# Antibody Fv replacements against RimO

The target was the N-terminal MTTase domain of RimO, the ribosomal protein uS12 methylthiotransferase of Crocosphaera subtropica. The site was a mostly helical surface with adjoining loops.

Target sequence: PTISVSHLGCEKNRIDSEHMLGILAQQGYSIDANEELADYVIVNTCSFIQEAREESVRTLVELAEANKKIIISGCMAQHFQEQLLEELPEAVALVGTGDYQKIAEVIQRVET

Starting Fv: VH: QVQLQESGPGLVKPSETLSLTCTVSGFSISNSLWHWVRQAPGKGLEWLGVIDHRGNTDYNTPFTSRLTISVDTSKNQFSLKLSSVTAADTAVYYCARESIFSFLHWGQGTLVTVSS VL: EIVLTQSPDFQSVTPKEKVTITCRASQSILNMLHWYQQKPDQSPKLLIKHISKLESGIPSRFSGSGSGTDFTLTINSLEAEDAATYYCQQGFSLRATFGQGTKLEIK

Folding the sequences together gives this model.
Amino acid sequence: PTISVSHLGCEKNRIDSEHMLGILAQQGYSIDANEELADYVIVNTCSFIQEAREESVRTLVELAEANKKIIISGCMAQHFQEQLLEELPEAVALVGTGDYQKIAEVIQRVET
Amino acid sequence: QVQLQESGPGLVKPSETLSLTCTVSGFSISNSLWHWVRQAPGKGLEWLGVIDHRGNTDYNTPFTSRLTISVDTSKNQFSLKLSSVTAADTAVYYCARESIFSFLHWGQGTLVTVSS
Amino acid sequence: EIVLTQSPDFQSVTPKEKVTITCRASQSILNMLHWYQQKPDQSPKLLIKHISKLESGIPSRFSGSGSGTDFTLTINSLEAEDAATYYCQQGFSLRATFGQGTKLEIK
Repeated sequence: PTISVSHLGCEKNRIDSEHMLGILAQQGYSIDANEELADYVIVNTCSFIQEAREESVRTLVELAEANKKIIISGCMAQHFQEQLLEELPEAVALVGTGDYQKIAEVIQRVET
Repeated sequence: QVQLQESGPGLVKPSETLSLTCTVSGFSISNSLWHWVRQAPGKGLEWLGVIDHRGNTDYNTPFTSRLTISVDTSKNQFSLKLSSVTAADTAVYYCARESIFSFLHWGQGTLVTVSS
Repeated sequence: EIVLTQSPDFQSVTPKEKVTITCRASQSILNMLHWYQQKPDQSPKLLIKHISKLESGIPSRFSGSGSGTDFTLTINSLEAEDAATYYCQQGFSLRATFGQGTKLEIK
């Protein structure tokens, strides 16, 4: 499957996004910068910069309107947990701030 | 059942530091955003600040020089310190849990009076 | 800072009447508008989240509507126990803000 990452606003999250991409590439997943072509979009969220919180919400709404399968990572996933899945049915999985190394496992679970 | 309870002194002298602790039970402090909100007698709700389990904070602009919010994950608690208080800081102080952008759980509130 | 302006500030109402409270945001806040009820000497209680979703246990006479910048809380048939102060709150920004409140009293 093809994976895209949407990095939102925060330098700490950029570093975490690069780590996740490295893990996925090592495990043989295809990485594509074009979200329209990806099977899954990872949205790496940030909640402690005001612009990044607003951008995260806007990005999630846009991807949901395009019927993309969304993996939410970062601060929002950590802070809101399963309640976020209830409010956004297009989100198929969550990866908290301490769990970036599990990203490949998470995607494998979603595919089954 | 998620419960939040504020604790701390109800009387603080002017110029001193107001200090409160919110104890969280029934829910892990690592899984939400945690807020302080206050309400002066007869007035509306005033948001003070927010903290997450890692200690990241943001504060309402008028309070940035006087307010410190901290978290102790081992005790499942978060705390507020407001320095250099005046009578204008007399209020009921609430702690609250943010769930999906709204405040779902609130403490019962504690009145703090600033008086000589 | 996102300012929320409620209207009216105060309303004296007869039981069984329909009550409408409005909240206007100074900028678009998408659907991040929530309503709280606060009775004297009590903590605020979440009534409605995300414009129109009733919180569990809230009577169906409460409803919410609106979009973007203009929002409305409606109580379709007022009960005596609904005498309280009502607040709107935006969760769009990390820095939450509240409307100034609307106090409802029973005639």

Structures and binding changes alike came from computation, with nothing measured in the lab. Numbering runs sequentially along each chain, and residues without a heavy-chain or light-chain label belong to the target. Each step modified the incumbent, the best design so far. The starting Fv had no reliably predicted placement on RimO.

## Heavy-chain V50Y

Heavy-chain V50Y was a slight predicted regression from the incumbent. Neither version docked convincingly, so contacts could not explain the larger side chain's cost.

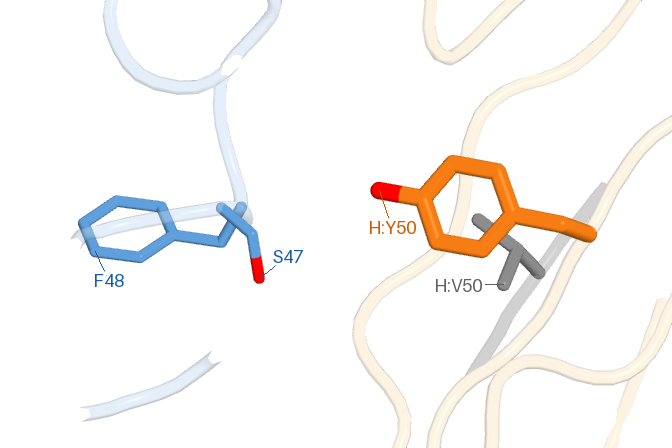
Heavy-chain V50Y, with the old side chain gray, the new one orange, and target S47 and F48 blue. These views use one predicted model apiece and draw its polar contacts as dashes; a bond that most other predictions lack is treated as absent in the text.

## Heavy-chain R54K/S99L

Heavy-chain R54K/S99L was modelled as a probable wash and set aside. Exchanging one positive residue for another and adding a hydrophobic side chain to CDR-H3 left the placement uncertain.

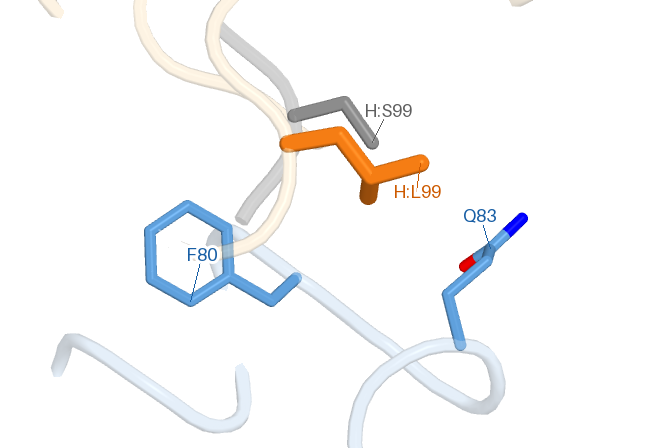
Heavy-chain S99L with target F80 and Q83.

## Heavy-chain D52E/I100P

The predicted effect of heavy-chain D52E/I100P on binding was a large improvement, and both were kept. A defined interface emerged: heavy-chain E52 in CDR-H2 lay against F48 and H79, while heavy-chain P100 in CDR-H3 met F80, Q83, L84 and E87. Proline may have stiffened the loop while offering a compact nonpolar surface, though this step could not separate the replacements.

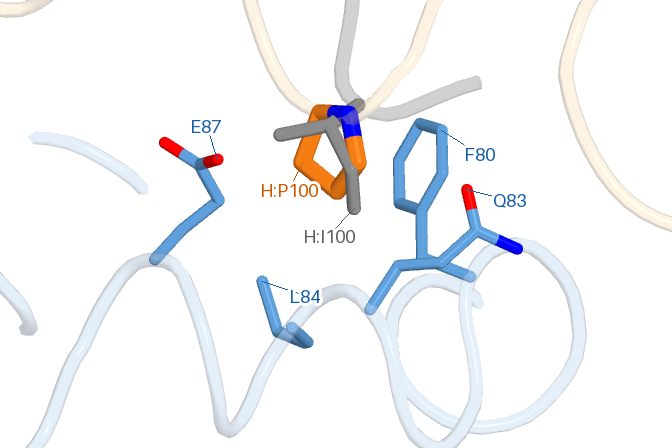
Heavy-chain I100P with target F80, Q83, L84 and E87.

## Heavy-chain P100W / light-chain L30I

Heavy-chain P100W with light-chain L30I regressed in the prediction. Tryptophan lost Q83, and isoleucine in CDR-L1 kept R58 but lost V57 and V61. The backbone hydrogen bond between heavy-chain S32 and H79 also disappeared. The bulky indole may have displaced neighbouring loops, but either replacement could have been responsible.

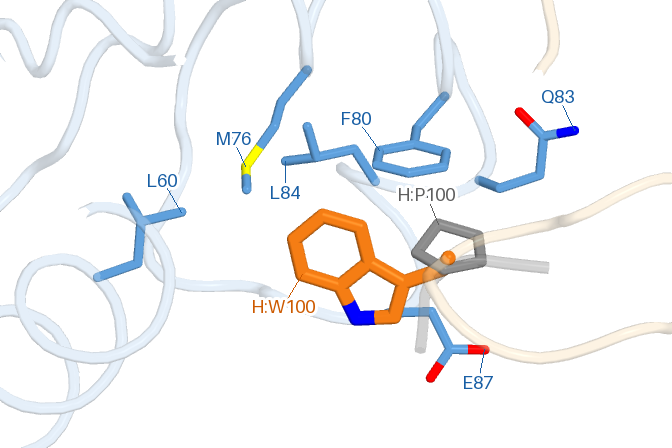
Heavy-chain P100W with target residues including F80, L84 and E87.

## Heavy-chain N31L / light-chain L30V

Heavy-chain N31L with light-chain L30V was modelled as a probable slight improvement, and both were carried forward. In CDR-H1, leucine traded a hydrogen bond to Q81 for packing. The smaller valine retained only V61, while light-chain F92 gained R58 and light-chain S93 gained E54, suggesting a closer fit of CDR-L3.

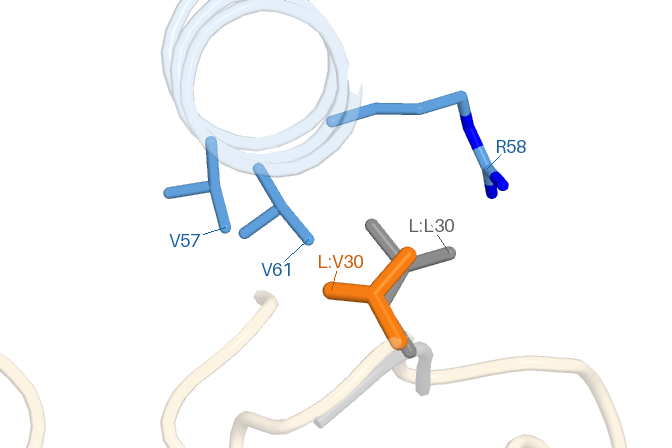
Light-chain L30V with target V57, R58 and V61.

## Heavy-chain F101V

The computed effect of heavy-chain F101V on binding was a reduction. This CDR-H3 phenylalanine had rested against R53, V57, M76 and L84, whereas valine only grazed the first two. It was probably too short for this largely hydrophobic patch.

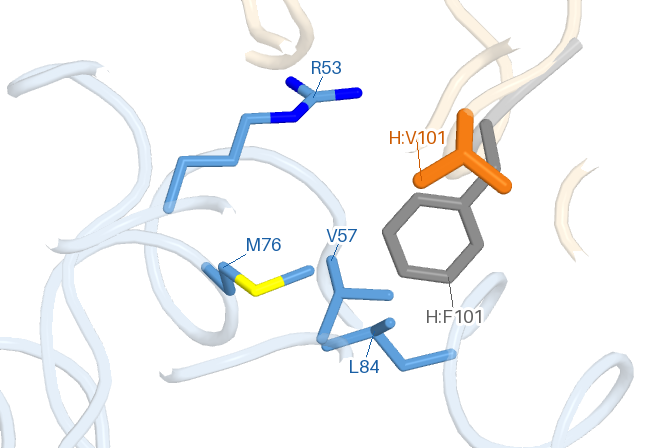
Heavy-chain F101V with target R53, V57, M76 and L84.

## Heavy-chain L31H

Heavy-chain L31H brought no appreciable predicted change, so leucine stayed. Both side chains leaned on Q81, suggesting that this contact tolerated quite different chemistry.

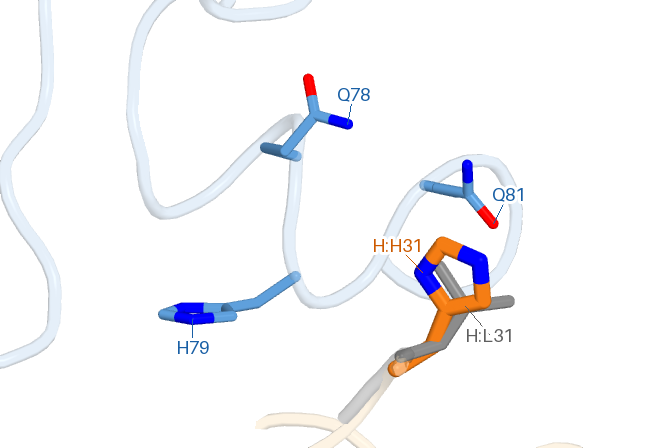
Heavy-chain L31H with target Q78, H79 and Q81.

## Heavy-chain E52D

Heavy-chain E52D was a probable wash in the model, and glutamate remained. The shorter acid still touched F48 and H79 and added a hydrogen bond to H79. Because this reversion cost little, heavy-chain I100P probably drove the earlier large gain.

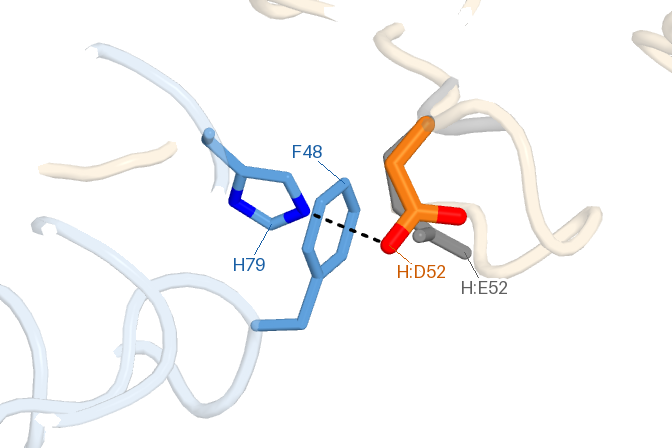
Heavy-chain E52D with target F48 and H79.

## Heavy-chain E52M / light-chain G91D

The expected effect of heavy-chain E52M with light-chain G91D was reduced binding. Methionine kept F48 and H79, and the CDR-L3 aspartate added a salt bridge to its backbone hydrogen bond with R53. However, heavy-chain contacts with H79, F80 and E87 were lost elsewhere, perhaps outweighing the new charge pair.

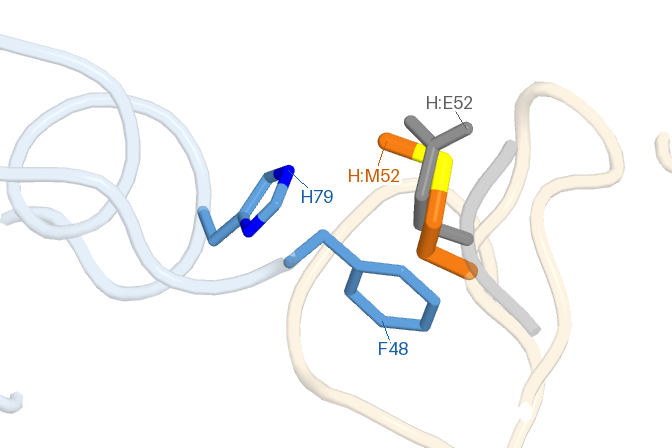
Heavy-chain E52M with target F48 and H79.

## Heavy-chain P100V

Heavy-chain P100V was a predicted regression. Valine reached the same residues as proline, yet heavy-chain S32 lost its hydrogen bond to H79, heavy-chain R97 lost its bond to Q83, and heavy-chain F101 left L84. Proline's advantage therefore seemed to lie in shaping the backbone.

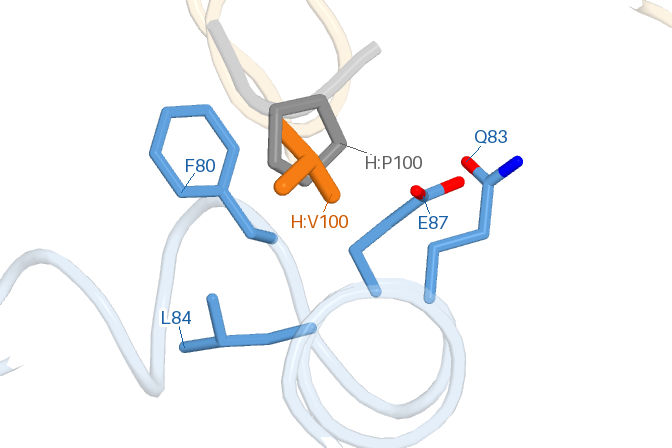
Heavy-chain P100V with target F80, Q83, L84 and E87.

## Heavy-chain L104D

Heavy-chain L104D was computed to be a probable slight improvement and was adopted. Neither side chain at this CDR-H3 position touched the target consistently, so any benefit was presumably indirect. Heavy-chain S32 replaced heavy-chain R97 as a hydrogen-bond partner of Q83.

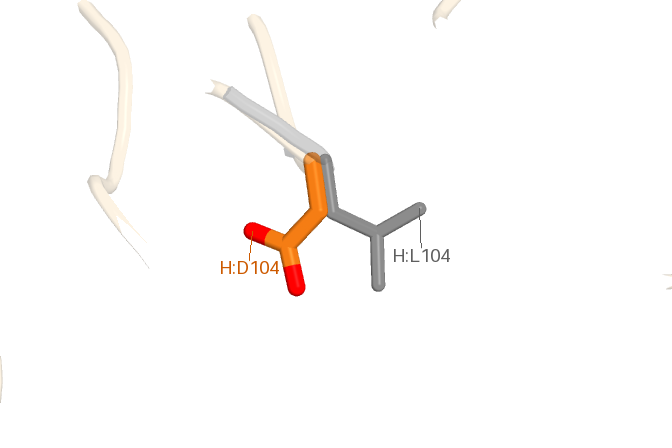
Heavy-chain L104D, with no target residue near enough to draw.

## Heavy-chain S99N / light-chain L94I

The modelled effect of heavy-chain S99N with light-chain L94I was slightly improved binding, and both were kept. Asparagine packed against Q83, to which serine had hydrogen-bonded. Isoleucine in CDR-L3 retained F48 and R53 and added Q50, while the light-chain F92 backbone gained a hydrogen bond to R53. That loop may have seated better, though neither replacement was tested alone.

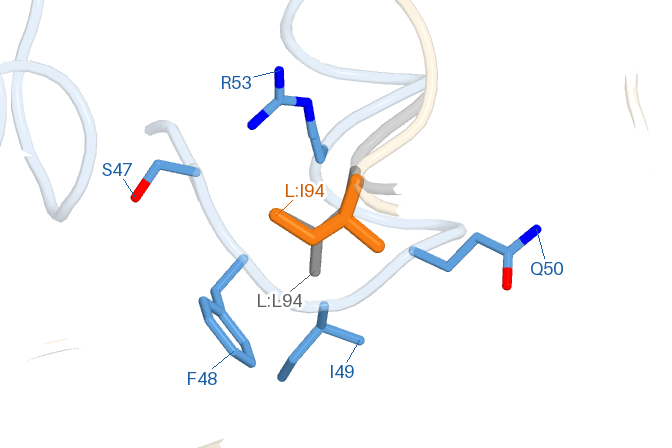
Light-chain L94I with target residues including F48, Q50 and R53.

## Heavy-chain L33V / light-chain V30Y

Heavy-chain L33V with light-chain V30Y fell behind the incumbent in the prediction. Valine in CDR-H1 preserved contact with F48, H79 and F80, and tyrosine added hydrogen bonds to R58 and E62. Light-chain F92, however, lost R58 and its bond to R53. Crowding by tyrosine or looser packing by valine could have been the cause.

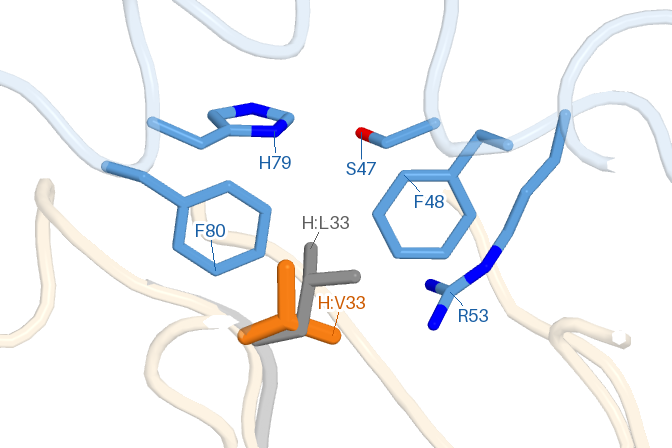
Heavy-chain L33V with target residues including F48, H79 and F80.

## Light-chain H50Y

Light-chain H50Y was modelled as a probable wash and was not kept. Tyrosine in CDR-L2 still lay against E87 but lacked histidine's hydrogen bond. Light-chain K53 switched from bonding the E87 backbone to a salt bridge with its side chain, possibly compensating.

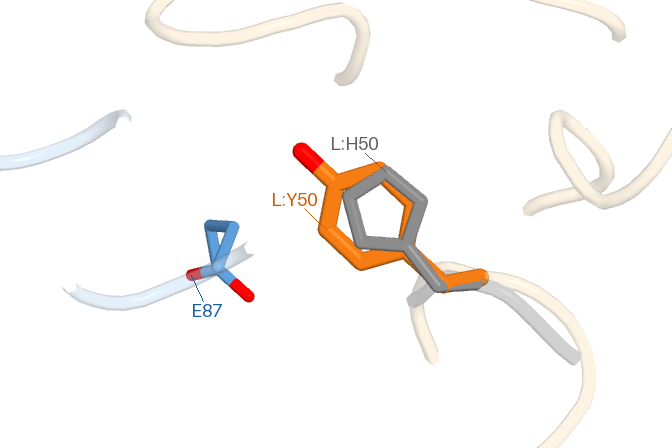
Light-chain H50Y with target E87.

## Heavy-chain N99D/P100V

The predicted effect of heavy-chain N99D/P100V on binding was a reduction. Both positions kept their partners, but heavy-chain F101 again lost L84, and heavy-chain L33 lost F80. The echo of heavy-chain P100V alone pointed to the missing proline, leaving aspartate's role unresolved.

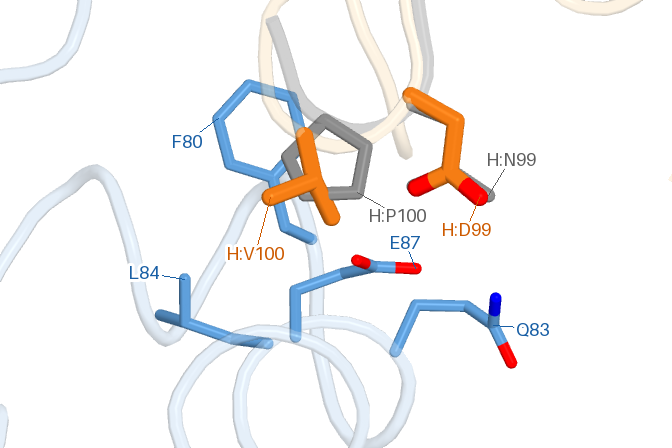
Heavy-chain N99D/P100V with target F80, Q83, L84 and E87.

## Heavy-chain E52I/F101M

Heavy-chain E52I/F101M was a computed regression. Isoleucine kept F48 and H79, while methionine exchanged L84 for F80, and heavy-chain L33 came away from F48. Losing either the acid beside H79 or the rigid aromatic ring might have mattered.

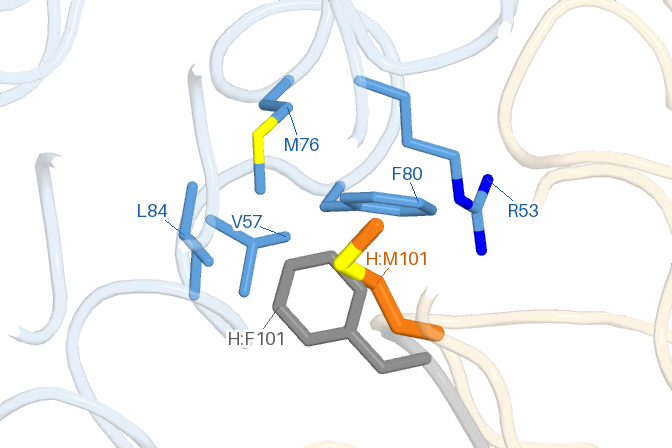
Heavy-chain F101M with target R53, V57, M76, F80 and L84.

## Heavy-chain F101W / light-chain F92K

Heavy-chain F101W with light-chain F92K was a probable wash in the model, so the incumbent stood. Tryptophan kept V57, M76 and L84 and exchanged R53 for L60. Lysine kept E54 and the backbone bond to R53 but lost V57 and R58. The patch apparently accommodated a larger ring, although opposing effects could have cancelled.

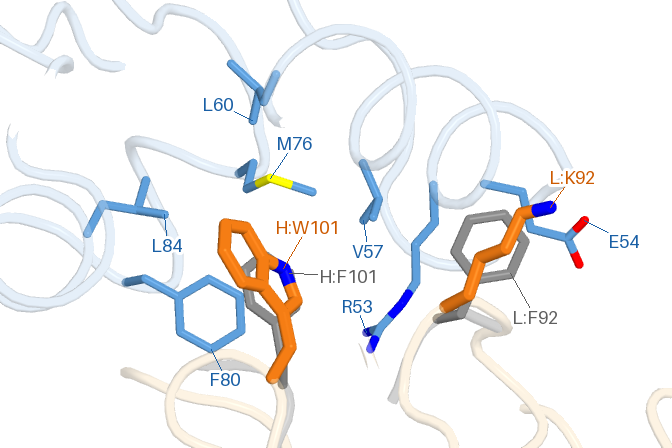
Heavy-chain F101W and light-chain F92K with target residues including R53, E54, V57 and L60.

## Heavy-chain E52D/F101L

The expected effect of heavy-chain E52D/F101L on binding was about neutral, and neither was adopted. Aspartate retained F48 and H79, but leucine touched only F80, giving up all of phenylalanine's partners. The contacts did not explain why this cost so little.

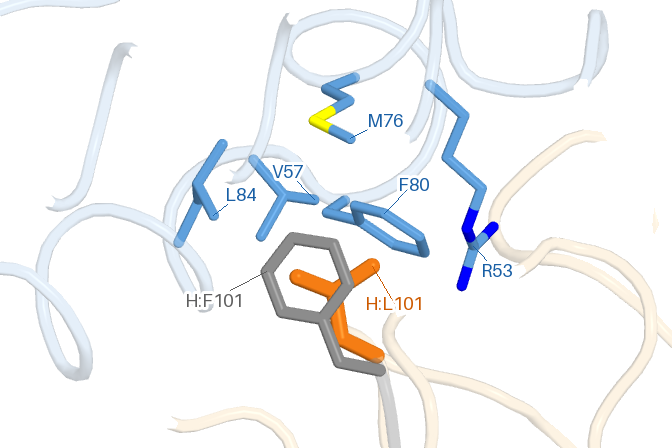
Heavy-chain F101L with target R53, V57, M76, F80 and L84.

## The resulting design

The best design carried heavy-chain N31L/D52E/S99N/I100P/L104D and light-chain L30V/L94I. Its predicted binding was far better than the starting Fv's, with moderate confidence in the interface.

Final Fv: VH: QVQLQESGPGLVKPSETLSLTCTVSGFSISLSLWHWVRQAPGKGLEWLGVIEHRGNTDYNTPFTSRLTISVDTSKNQFSLKLSSVTAADTAVYYCARENPFSFDHWGQGTLVTVSS VL: EIVLTQSPDFQSVTPKEKVTITCRASQSIVNMLHWYQQKPDQSPKLLIKHISKLESGIPSRFSGSGSGTDFTLTINSLEAEDAATYYCQQGFSIRATFGQGTKLEIK

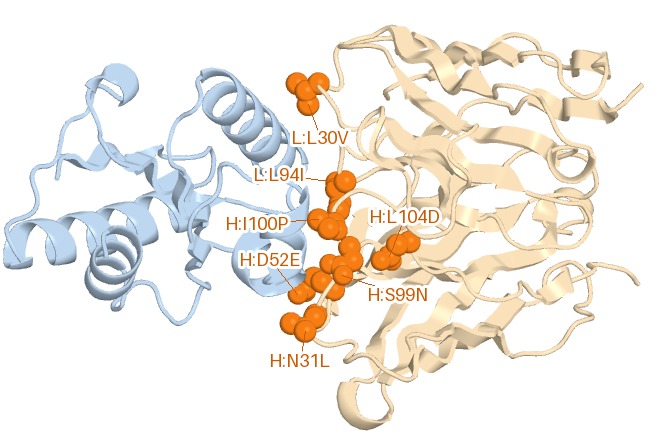
The final complex, with the target pale blue, the binder pale orange and the replaced side chains as orange spheres.

## What the predictions favored

The clearest preference was for proline at heavy-chain 100, facing F80, Q83, L84 and E87. Beside it, heavy-chain 101 suited a sizeable hydrophobic side chain: phenylalanine covered V57, M76 and L84, and tryptophan and leucine were tolerated in paired replacements. Heavy-chain L33 and either acid at heavy-chain 52 covered F48 and H79.

Complementary charges flanked this core. R53 paired with heavy-chain E98 and hydrogen-bonded to the CDR-L3 backbone, while E87 met light-chain K49, H50 and K53. Valine at light-chain 30 and isoleucine at light-chain 94 each accompanied slight gains.

The predictions disfavored valine at heavy-chain 100 or 101. Nonpolar residues at heavy-chain 52, and isoleucine or tyrosine at light-chain 30, also fared poorly, though they were tried only in pairs. New salt bridges or hydrogen bonds were no assurance of a gain when existing packing was lost.